The target is PepSY domain-containing protein, from Weeksellaceae; the binder is an antibody Fv made of a VH and a VL chain.

Target sequence: MITKEQALENVKKYLEERKRNYIRIAKVDEIKLKENTKVPYPFSKYYEKEKNMYNVYYDVERGYDEIPYFVYIDAETGEVLFTMTEHGYAEDWED

Starting binder sequence: VH: QVQLVQSGAEVRKPGASVKVSCKASGDFFDNWTWSWVRQAPGQGLEWMGGIYPVKDEINYAQAFQGRVTITANESTSTAYMELSSLRSEDTAIYYCARDNIFEKSFDYWGAGTLVTVSS VL: DIQMTQSPSTLSASIGDRVTITCRASEGIRNNLAWYQQKPGKAPKLLIYKAKPLDSGAPSRFSGSGSGTDFTLTISSLQPDDFATYYCQQRDKDGVTFGGGTKLEIK

Folding the sequences together gives this model.
């Protein structure tokens, strides 16, 4: 498995590449492993396959509210799998 | 779509403790806040506190600070509330609820757990 | 702590009436107010969040209004199913506080 430090770095690169701004991102000690969980994103090539994933949250500002988004990254490969939000998956908003 | 299944009714004597569980259906339990709200017979709703597992954040209502302990087991998608030093006025139905931080509201509720404290 | 004052505590009305329930916060809470319906022996049910938007499970005869400190829940035409107790709830920086409730009785 990749380290939590590597997971955080990979997520930061992913967010930068997509020009996703944030006011806060999870610290290494806030990154949690989610084991043997089906990938819920219907447009992922891994849809419904079980994976070990790290959960790396980042907060965005929306009006007066701070809203968390949750980046799930493959704990074995370091590939970002999807970003869960209250409005579905952030990957669906990108061209 | 989300179901919250609570543990069964409890009877306790004054001075004892009680621990109530709340199992959430579905995945990604740790991304939500899980709150506890109680209601004494014939009374209104009283928020006790909540837990946000992804950030390891726990908040207690001031009235319950020092008597209530809220925990979660992410691997079983289960939240717990433990109330100590029970008194007769703690007789109530204890609800768990999912706190939707975007809507500032509780969108899913458990059916409640009756806790009876009698001498 | 933000106190929520709800009125009336009890309201009697007839089927078809327009019903108004009010809730006042002790300090400004912007639009961070929810309304719940609770029937005897049941958990509360969310009706309205963020003061105005209707929850998907709530009938369209319910509406919310207000901002800041003064909020209103309106039932446009009272139905038999609306016999219940209604609670407002704030959630802002100081945690969560509920109003005392309004018991709606059908005449």
């Amino acid at each position: 498995m990749i380290t939590k430090e590597q997971a955080l770095e990979n997520v930061k690169k992913y967010l930068e590449e997509r020009k996703r701004n944030y006011i806060r991102i999870a610290k290494v000690d806030e990154i949690k492993l989610k084991e043997n969980t089906k990938v819920p994103y219907p447009f992922s090539k891994y849809y419904e396959k079980e994976k070990n994933m790290y959960n790396v949250y980042y907060d965005v500002e929306r009006g007066y509210d701070e809203i968390p988004y949750f980046v799930y990254i493959d704990a074995e490969t370091g590939e970002v799998l999807f970003t869960m939000t209250e409005h579905g998956y952030a990957e669906d908003w990108e061209d | 779509q989300v179901q919250l299944v609570q543990s069964g009714a409890e009877v306790r004597k004054p001075g004892a403790s009680v621990k109530v569980s709340c199992k959430a259906s579905g995945d990604f339990f740790d991304n939500w806040t899980w709150s506890w709200v109680r209601q004494a017979p014939g009374q209104g709703l009283e928020w006790m506190g909540g837990i946000y597992p992804v950030k390891d954040e726990i908040n207690y209502a001031q009235a319950f600070q020092g008597r209530v302990t809220i925990t979660a087991n992410e691997s079983t998608s289960t939240a717990y509330m433990e109330l100590s030093s029970l008194r007769s006025e703690d007789t109530a139905i204890y609800y768990c609820a999912r706190d939707n931080i975007f809507e500032k509201s509780f969108d899913y509720w458990g059916a409640g757990t009756l806790v009876t404290v009698s001498s | 702590d933000i106190q929520m004052t709800q009125s009336p505590s009890t309201l009697s009305a007839s089927i078809g009436d327009r019903v108004t329930i009010t809730c006042r916060a002790s300090e400004g809470i912007r639009n961070n107010l929810a309304w719940y319906q609770q029937k005897p022996g049941k958990a509360p049910k969310l009706l309205i969040y963020k003061a105005k938007p209707l929850d998907s499970g709530a009938p369209s005869r319910f509406s919310g209004s207000g901002s800041g400190t003064d909020f209103t829940l309106t039932i446009s035409s009272l139905q038999p199913d609306d016999f219940a107790t209604y609670y407002c709830q704030q959630r802002d920086k100081d945690g969560v506080t509920f109003g005392g409730g309004t018991k709606l009785e059908i005449k």

All structures and outcomes here are computed, not measured, so read every statement about binding as a model's prediction. Residue numbers simply count along each chain, not by an antibody numbering scheme.

## Variant 1: VH P53Q and K55M

Which better describes the VH P53Q and K55M variant, with both changes in CDR-H2: a stronger binder than the running best, which for now is the starting design, or a weaker one?

Result: A weaker one, by a large predicted margin; the running best stays as it is. In the starting design, the backbone of VH Pro53 hydrogen-bonds to target Lys32. VH Lys55 packs on target Tyr57 and forms a salt bridge with target Asp59, although target Arg24, also positive, lies close by. With both changes, the model no longer places the binder with confidence, so there are no new contacts to compare. One plausible factor is that uncharged Met55 cannot pair with Asp59, but the two changes are not separated.

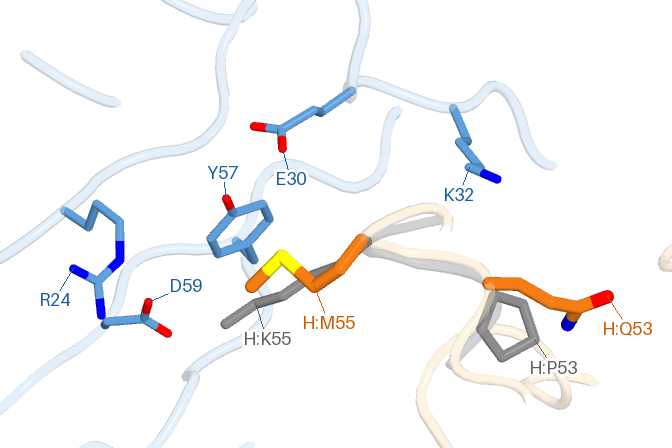
VH K55M and P53Q near target Arg24, Glu30, Lys32, Tyr57 and Asp59, with the old side chains in gray, the new ones in orange and the target's residues in blue. Only one of the repeated predictions is pictured each time, with dashes for its possible hydrogen bonds; the discussion ignores those that don't recur across predictions.

## Variant 2: VH D30S and N31R

Suppose someone swapped in VH D30S and N31R, neighbouring changes in CDR-H1. Would that be an upgrade for binding?

Result: No, a downgrade, and a large one by prediction. The running best is unchanged. There, VH Asp30 forms a salt bridge with target Lys34 and a hydrogen bond to target Asn55, while VH Asn31 hydrogen-bonds to target Asn55 and Tyr72 and packs on target Phe70. The variant has no reliable modelled placement, so what Ser30 and Arg31 would touch is unknown. Losing the negative charge that pairs with Lys34 may contribute; the share owed to each change stays open.

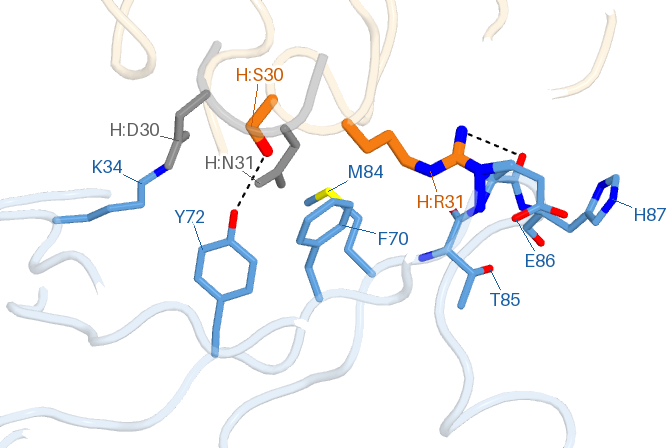
VH N31R and D30S, drawn with target Lys34, Phe70, Tyr72, Met84, Thr85, Glu86 and His87.

## Variant 3: VH D30E

Is complex formation with the target favoured or disfavoured by VH D30E, a single change in CDR-H1?

Result: Favoured, by a plain predicted improvement, so Glu30 enters the running best. The old Asp30 has a salt bridge with target Lys34 and a hydrogen bond to target Asn55. Glu30 keeps the salt bridge, also packs on Lys34, and hydrogen-bonds to target Tyr72 instead of Asn55. Elsewhere, VH Glu74 loses its packing on target Lys32. Glutamate carries the same charge on a longer side chain, and that extra reach probably helps it engage Lys34 more fully.

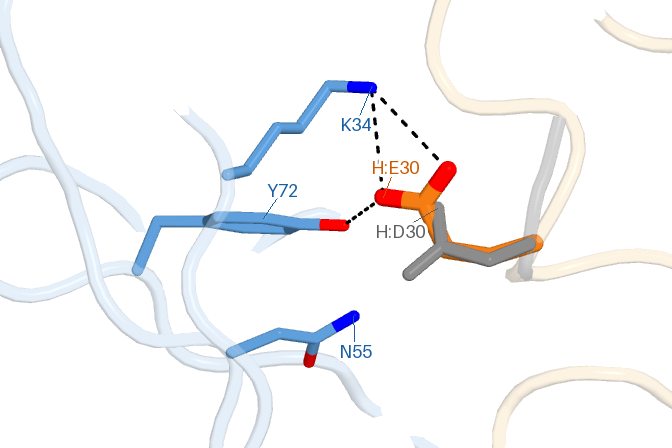
VH D30E with target Lys34, Asn55 and Tyr72.

## Variant 4: VH V54I and F102W

What's the likely effect of VH V54I and F102W, one change in CDR-H2 and the other in CDR-H3?

Result: Likely no real change in predicted binding, and the running best stands. Val54 packs on target Phe70, whereas Ile54 packs on target Lys32 and Asn55. At position 102, Phe and Trp pack on the same two target residues, Ile67 and Glu86. The preserved CDR-H3 contacts fit a flat outcome: one large aromatic side chain has replaced another. Still, small opposing effects of the two changes could be hidden in the pair.

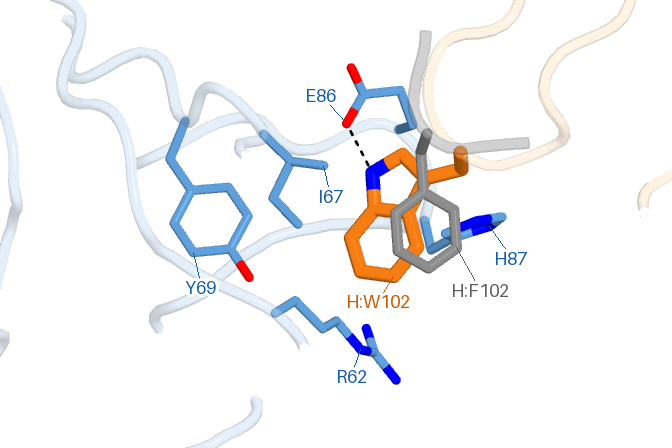
VH F102W alongside target Arg62, Ile67, Tyr69, Glu86 and His87.

## Variant 5: VH E30M

Give me a call on VH E30M, a change in CDR-H1 at the position that now holds glutamate: keep, cut, or indifferent?

Result: Cut; predicted binding worsens, and Glu30 remains in the running best. Glu30 packs on target Lys34, pairs with its charge and hydrogen-bonds to target Tyr72. Met30 gives up all of that and packs on target Lys32 and Asn55. VH Asp27 gains packing on target Thr37, but two contacts with Lys32 disappear: the backbone hydrogen bond from VH Pro53 and the salt bridge from VH Glu74. The likely reason is charge, since methionine has none to offer Lys34.

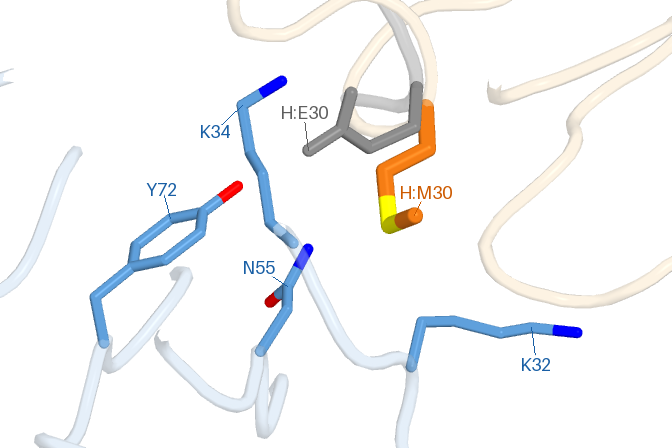
VH E30M with target Lys32, Lys34, Asn55 and Tyr72.

## Variant 6: VH V54I

Which better describes the VH V54I variant, now a lone change in CDR-H2: a stronger binder than the running best, or a weaker one?

Result: Neither; it is predicted to bind equivalently, and the running best keeps Val54. The contacts shift as they did in the earlier pair: Val54 packs on target Phe70, while Ile54 packs on target Lys32 and Asn55. Both are greasy side chains of similar size, which may be why the exchange costs nothing overall. Because this change is flat by itself, the earlier flat pair gives no sign that F102W helped or hurt in that setting.

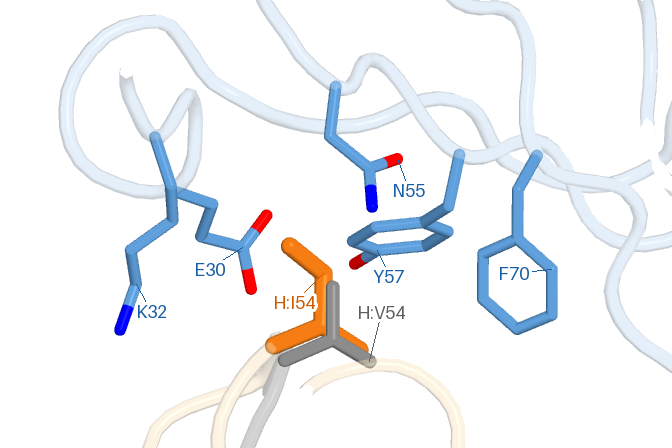
VH V54I near target Glu30, Lys32, Asn55, Tyr57 and Phe70.

## Variant 7: VL R30Y

Suppose someone swapped in VL R30Y, a change in CDR-L1. Would that be an upgrade for binding?

Result: No, more of a wash in the prediction. The running best retains VL Arg30. Arg30 packs on target Tyr64, and Tyr30 packs on the same residue. Nothing else in the listed contacts moves. The arginine has no salt bridge here, so removing its positive charge gives up no charge pairing, which fits the flat result.

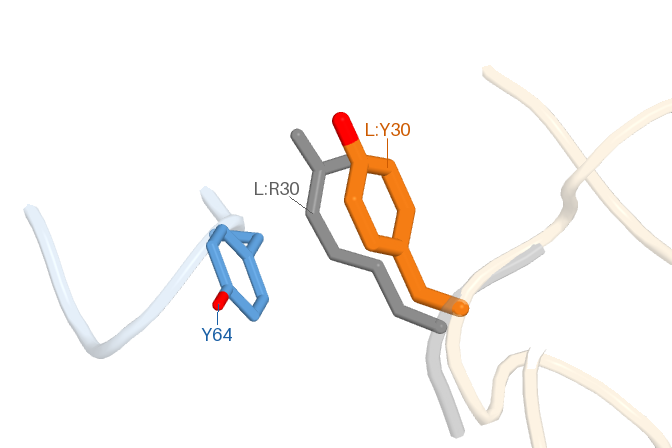
VL R30Y facing target Tyr64.

## Variant 8: VH F28M and F102K

Is complex formation with the target favoured or disfavoured by VH F28M and F102K, which alter CDR-H1 and CDR-H3 together?

Result: Disfavoured; binding is predicted to be worse, and the running best does not change. Phe28 packs on target Lys34, Thr37, Pro40, Tyr72, Phe82 and Met84. Met28 keeps four of these but drops Thr37 and Phe82. Lys102 still packs on target Ile67 and Glu86, and adds packing and a hydrogen bond to target His87, yet it also sits near target Arg62. That closeness of two positive charges may be part of the cost. The pair alone cannot say which change matters more.

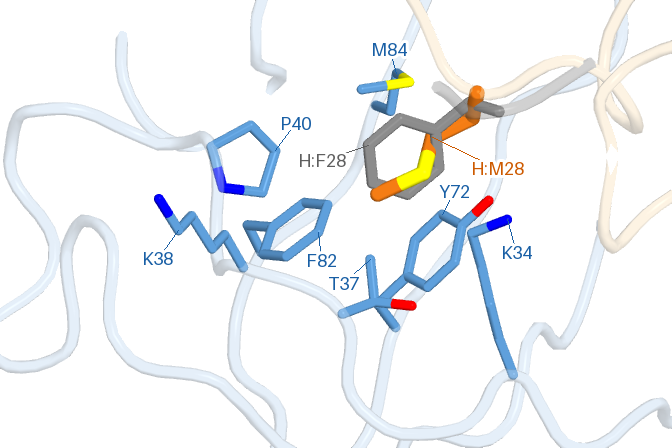
VH F28M with target Lys34, Thr37, Lys38, Pro40, Tyr72, Phe82 and Met84.

## Variant 9: VH N31L and P53R

What's the likely effect of VH N31L and P53R, changes in CDR-H1 and CDR-H2?

Result: Likely a large loss in predicted binding, so neither change is carried forward. Asn31 hydrogen-bonds to target Asn55 and Tyr72 and packs on target Phe70. Leu31 packs on Phe70 and Met84 but makes neither hydrogen bond. Arg53 preserves the backbone hydrogen bond to target Lys32 that Pro53 makes. Nearby, VH Val54 gains packing on target Tyr57, while VH Glu74 loses its salt bridge with Lys32. Leucine's lack of a polar group is a likely contributor, though the pair does not isolate it.

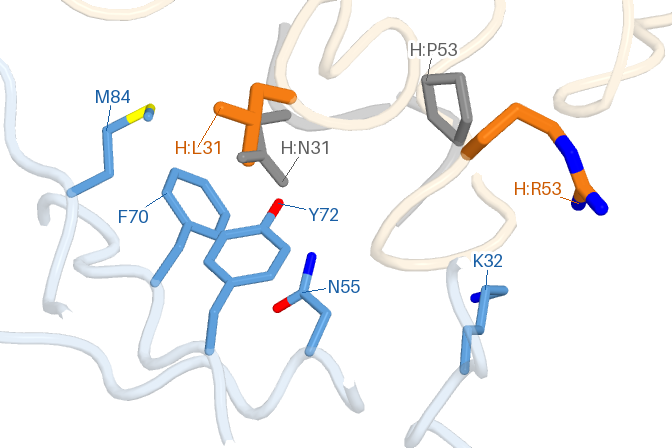
VH N31L and P53R, shown with target Lys32, Asn55, Phe70, Tyr72 and Met84.

## Variant 10: VL R30I

Give me a call on VL R30I, another change at this CDR-L1 position: keep, cut, or indifferent?

Result: Indifferent; predicted binding is flat, and the running best still has Arg30. Ile30 packs on target Tyr64, just as Arg30 does. With tyrosine also neutral here, the position appears to need only some side chain that can rest against Tyr64, not a charge or an aromatic ring.

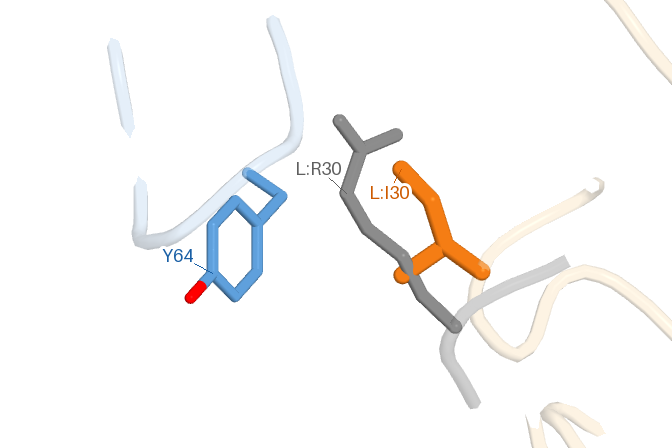
VL R30I facing target Tyr64.

## Variant 11: VH I101P and VL R30Y

Which better describes the VH I101P and VL R30Y variant, with changes in CDR-H3 and CDR-L1: a stronger binder than the running best, or a weaker one?

Result: Neither; the prediction is equivalent binding, and the running best stays put. Ile101 packs on target Pro68, and so does Pro101. VL Tyr30 keeps the packing on target Tyr64, as it does when changed alone. Since R30Y is flat by itself, I101P also looks close to neutral, probably because proline still offers a nonpolar surface to Pro68.

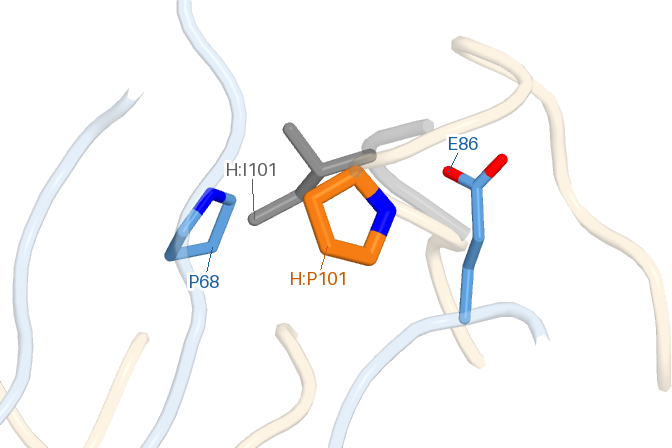
VH I101P with target Pro68 and Glu86.

## Variant 12: VH I101V and F102V

Suppose someone swapped in VH I101V and F102V, adjacent changes in CDR-H3. Would that be an upgrade for binding?

Result: Yes, a plain upgrade by prediction, and both valines join the running best. Val101 packs on target Pro68, as Ile101 does. Phe102 packs on target Ile67 and Glu86; Val102 keeps both and adds Pro68. The smaller side chains may simply let the loop sit more comfortably against this nonpolar patch. The contacts show only a modest difference, however, and the credit cannot be divided between the two changes.

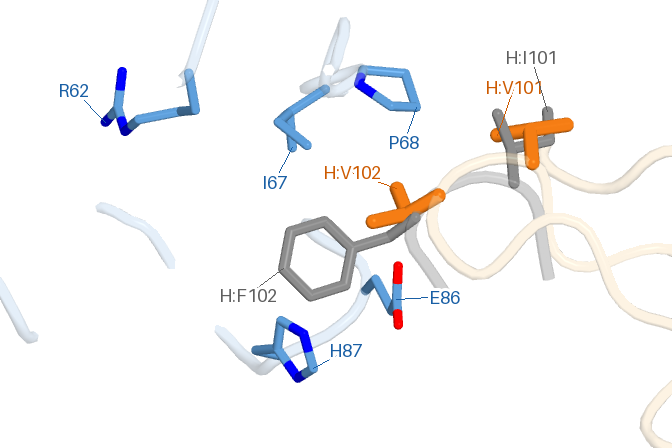
VH F102V and I101V with target Arg62, Ile67, Pro68, Glu86 and His87.

## Variant 13: VH F28L

Is complex formation with the target favoured or disfavoured by VH F28L, a single change in CDR-H1?

Result: Disfavoured; predicted binding is worse, and Phe28 stays in the running best. Phe28 packs on target Lys34, Thr37, Pro40, Tyr72, Phe82 and Met84. Leu28 retains the last four but loses Lys34 and Thr37. VH Asn31 and Trp32 both gain packing on Met84, without rescuing the outcome. Leucine is smaller and lacks an aromatic ring, so it probably fills this pocket less well.

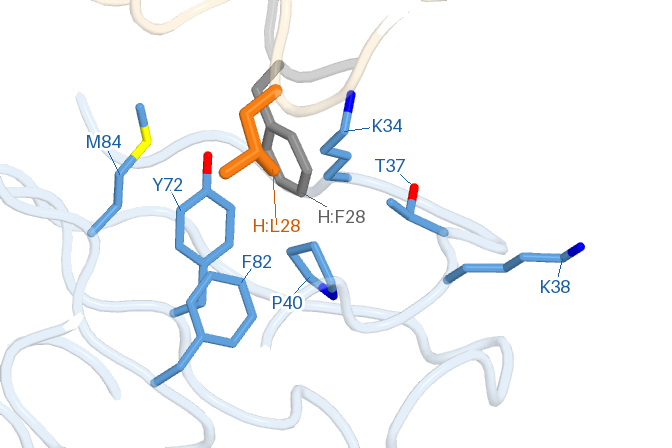
VH F28L with target Lys34, Thr37, Lys38, Pro40, Tyr72, Phe82 and Met84.

## Variant 14: VL N32G and K50S

What's the likely effect of VL N32G and K50S, changes in CDR-L1 and CDR-L2?

Result: Likely no real change in predicted binding, and the running best is kept. Asn32 makes only marginal contact with target Asp65, and Gly32 makes no lasting contact with the target. Lys50 has a salt bridge with Asp65 that Ser50 cannot form. At the same time, VH Lys104 gains a salt bridge with Asp65. One positive charge may therefore be standing in for another, which would explain the level result.

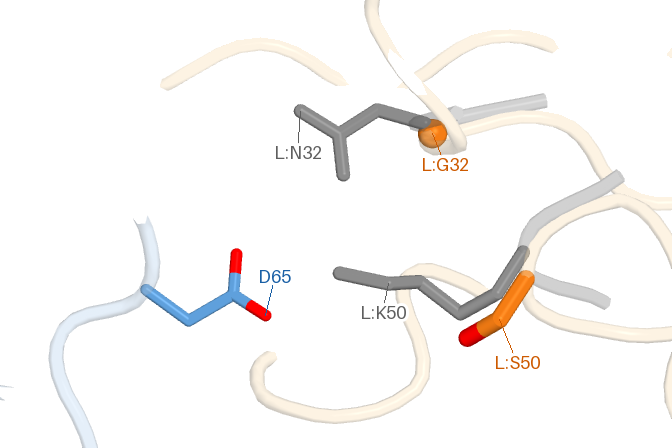
VL K50S and N32G near target Asp65.

## Variant 15: VH P53T and V54F

Give me a call on VH P53T and V54F, side by side in CDR-H2: keep, cut, or indifferent?

Result: Cut; predicted binding worsens by a large margin, and the running best holds. Thr53 keeps the backbone hydrogen bond to target Lys32 made by Pro53. Val54 packs on target Tyr57 and Phe70, and Phe54 packs on both plus Pro68. VH Lys104 also gains a salt bridge with target Asp65. On paper the variant loses nothing, so the contacts do not explain the drop. Strain from fitting the bulkier phenylalanine is possible, but unproven.

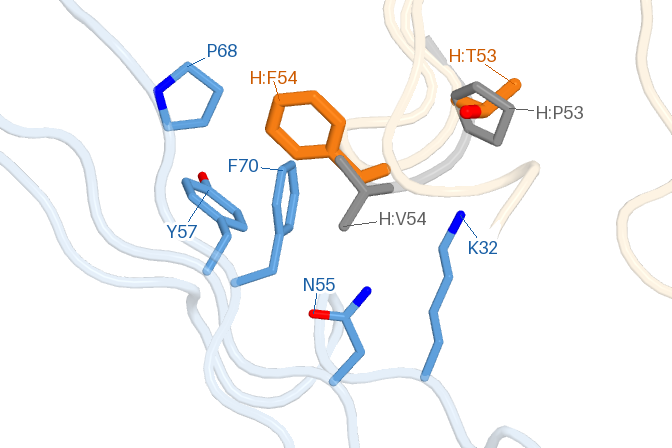
VH V54F and P53T with target Lys32, Asn55, Tyr57, Pro68 and Phe70.

## Variant 16: VH V102W and VL N32R

Which better describes the VH V102W and VL N32R variant, with changes in CDR-H3 and CDR-L1: a stronger binder than the running best, or a weaker one?

Result: A stronger one, by a plain predicted margin, and both changes enter the running best. Val102 packs on target Ile67, Pro68 and Glu86. Trp102 packs on Ile67, Phe70, Met84, Thr85 and Glu86, and its side chain hydrogen-bonds to the backbone of Pro68. VL Asn32 has only a marginal contact with target Asp65; the side chain of Arg32 forms a salt bridge with Asp65 and a hydrogen bond to the backbone of target Tyr64. VH Lys104 gains packing on Asp65 and a hydrogen bond to the backbone of target Glu66, while VH Val54 loses its packing on Phe70. Tryptophan's larger surface plausibly helps, but the pair does not show how much each change contributes.

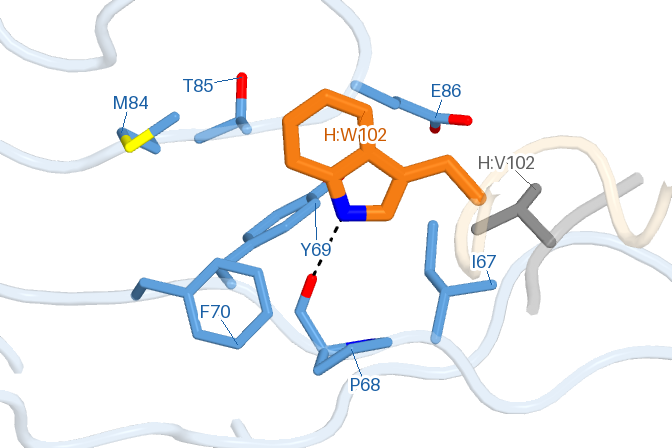
VH V102W with target Ile67, Pro68, Tyr69, Phe70, Met84, Thr85 and Glu86.

## Variant 17: VH N31V

Suppose someone swapped in VH N31V, a single change in CDR-H1. Would that be an upgrade for binding?

Result: No, a downgrade in the prediction, so Asn31 remains in the running best. Asn31 hydrogen-bonds to target Asn55 and Tyr72 and packs on target Phe70. Val31 packs on Phe70 and Met84 but loses both hydrogen bonds. VH Val54 regains packing on Phe70, while VH Lys104 loses packing on Asp65 and VL Arg32 loses its hydrogen bond to the backbone of Tyr64. The probable reason is polarity: valine cannot satisfy Asn55 and Tyr72.

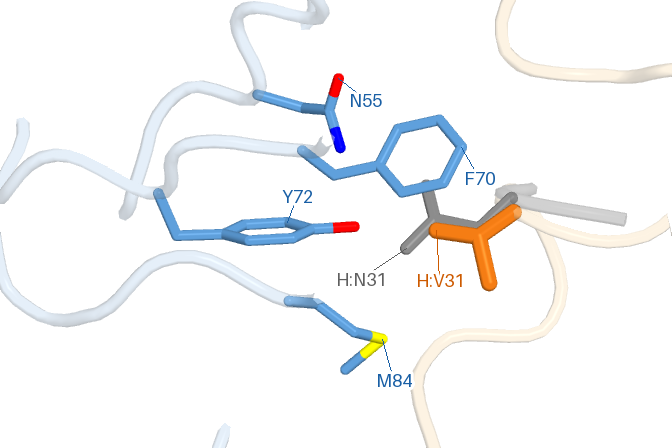
VH N31V with target Asn55, Phe70, Tyr72 and Met84.

## Variant 18: VH Y52A and VL R32T

Is complex formation with the target favoured or disfavoured by VH Y52A and VL R32T, changes in CDR-H2 and CDR-L1?

Result: Disfavoured; predicted binding is worse, and the running best is unchanged. VH Tyr52 only grazes target Pro68 and Phe70, and Ala52 has no lasting contact. VL Arg32 gives up its salt bridge with target Asp65 and its hydrogen bond to the backbone of Tyr64; Thr32 replaces neither. VH Lys104 also loses its hydrogen bond to the backbone of Glu66, while VH Val54 gains packing on Phe70. Losing arginine's charge is a likely factor, although Y52A may share the blame.

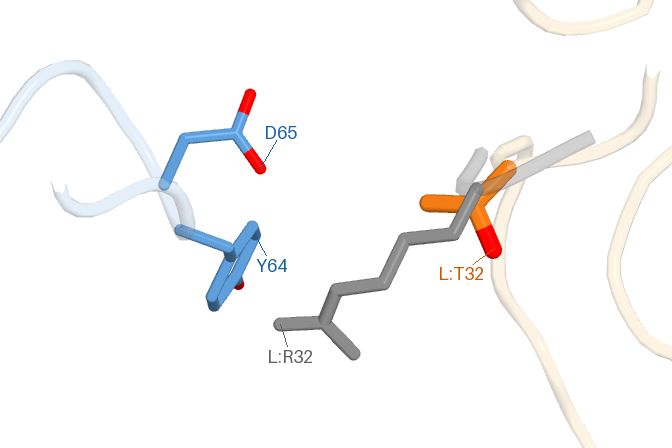
VL R32T near target Tyr64 and Asp65.

## The overall best

The best design is the one reached with VH V102W and VL N32R. Relative to the start it carries VH D30E, I101V and F102W, plus VL N32R, and its predicted binding is far better.

Final binder sequence: VH: QVQLVQSGAEVRKPGASVKVSCKASGDFFENWTWSWVRQAPGQGLEWMGGIYPVKDEINYAQAFQGRVTITANESTSTAYMELSSLRSEDTAIYYCARDNVWEKSFDYWGAGTLVTVSS VL: DIQMTQSPSTLSASIGDRVTITCRASEGIRNRLAWYQQKPGKAPKLLIYKAKPLDSGAPSRFSGSGSGTDFTLTISSLQPDDFATYYCQQRDKDGVTFGGGTKLEIK

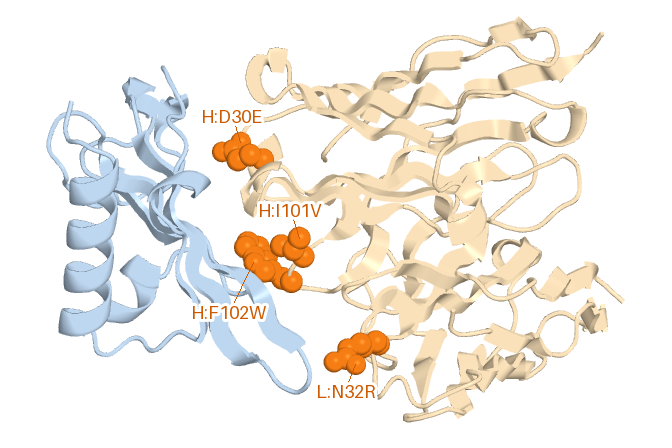
The whole final complex, with the target in pale blue, the binder in pale orange and the side chains that differ from the start as orange spheres.

## What this target wants from a binder

The predictions favor a VH-led interface. At VH 28, they favor phenylalanine packed among Lys34, Thr37, Pro40, Tyr72, Phe82 and Met84; leucine is worse alone, and methionine sits in a losing pair. At VH 30, a negative charge suits Lys34, with glutamate better than aspartate and methionine worse. At VH 31, asparagine serves Asn55 and Tyr72, and valine does not.

In CDR-H2, it looks prudent to keep Pro53 and Lys55: every change tried there sits in a pair that falls far behind, though none is isolated. Val54 tolerates isoleucine, while phenylalanine appears only in a losing pair.

In CDR-H3, position 101 accepts small or medium nonpolar side chains against Pro68. Position 102 favors nonpolar ones near Ile67, with tryptophan part of the best design; lysine, near Arg62, appears in a losing pair.

On VL, position 30 is forgiving as long as something packs on Tyr64. Arginine at position 32 is promising opposite Asp65, though it was never tested alone. Above all, avoid trading a matched charge or hydrogen bond for grease, and avoid assuming that more contacts mean better predicted binding.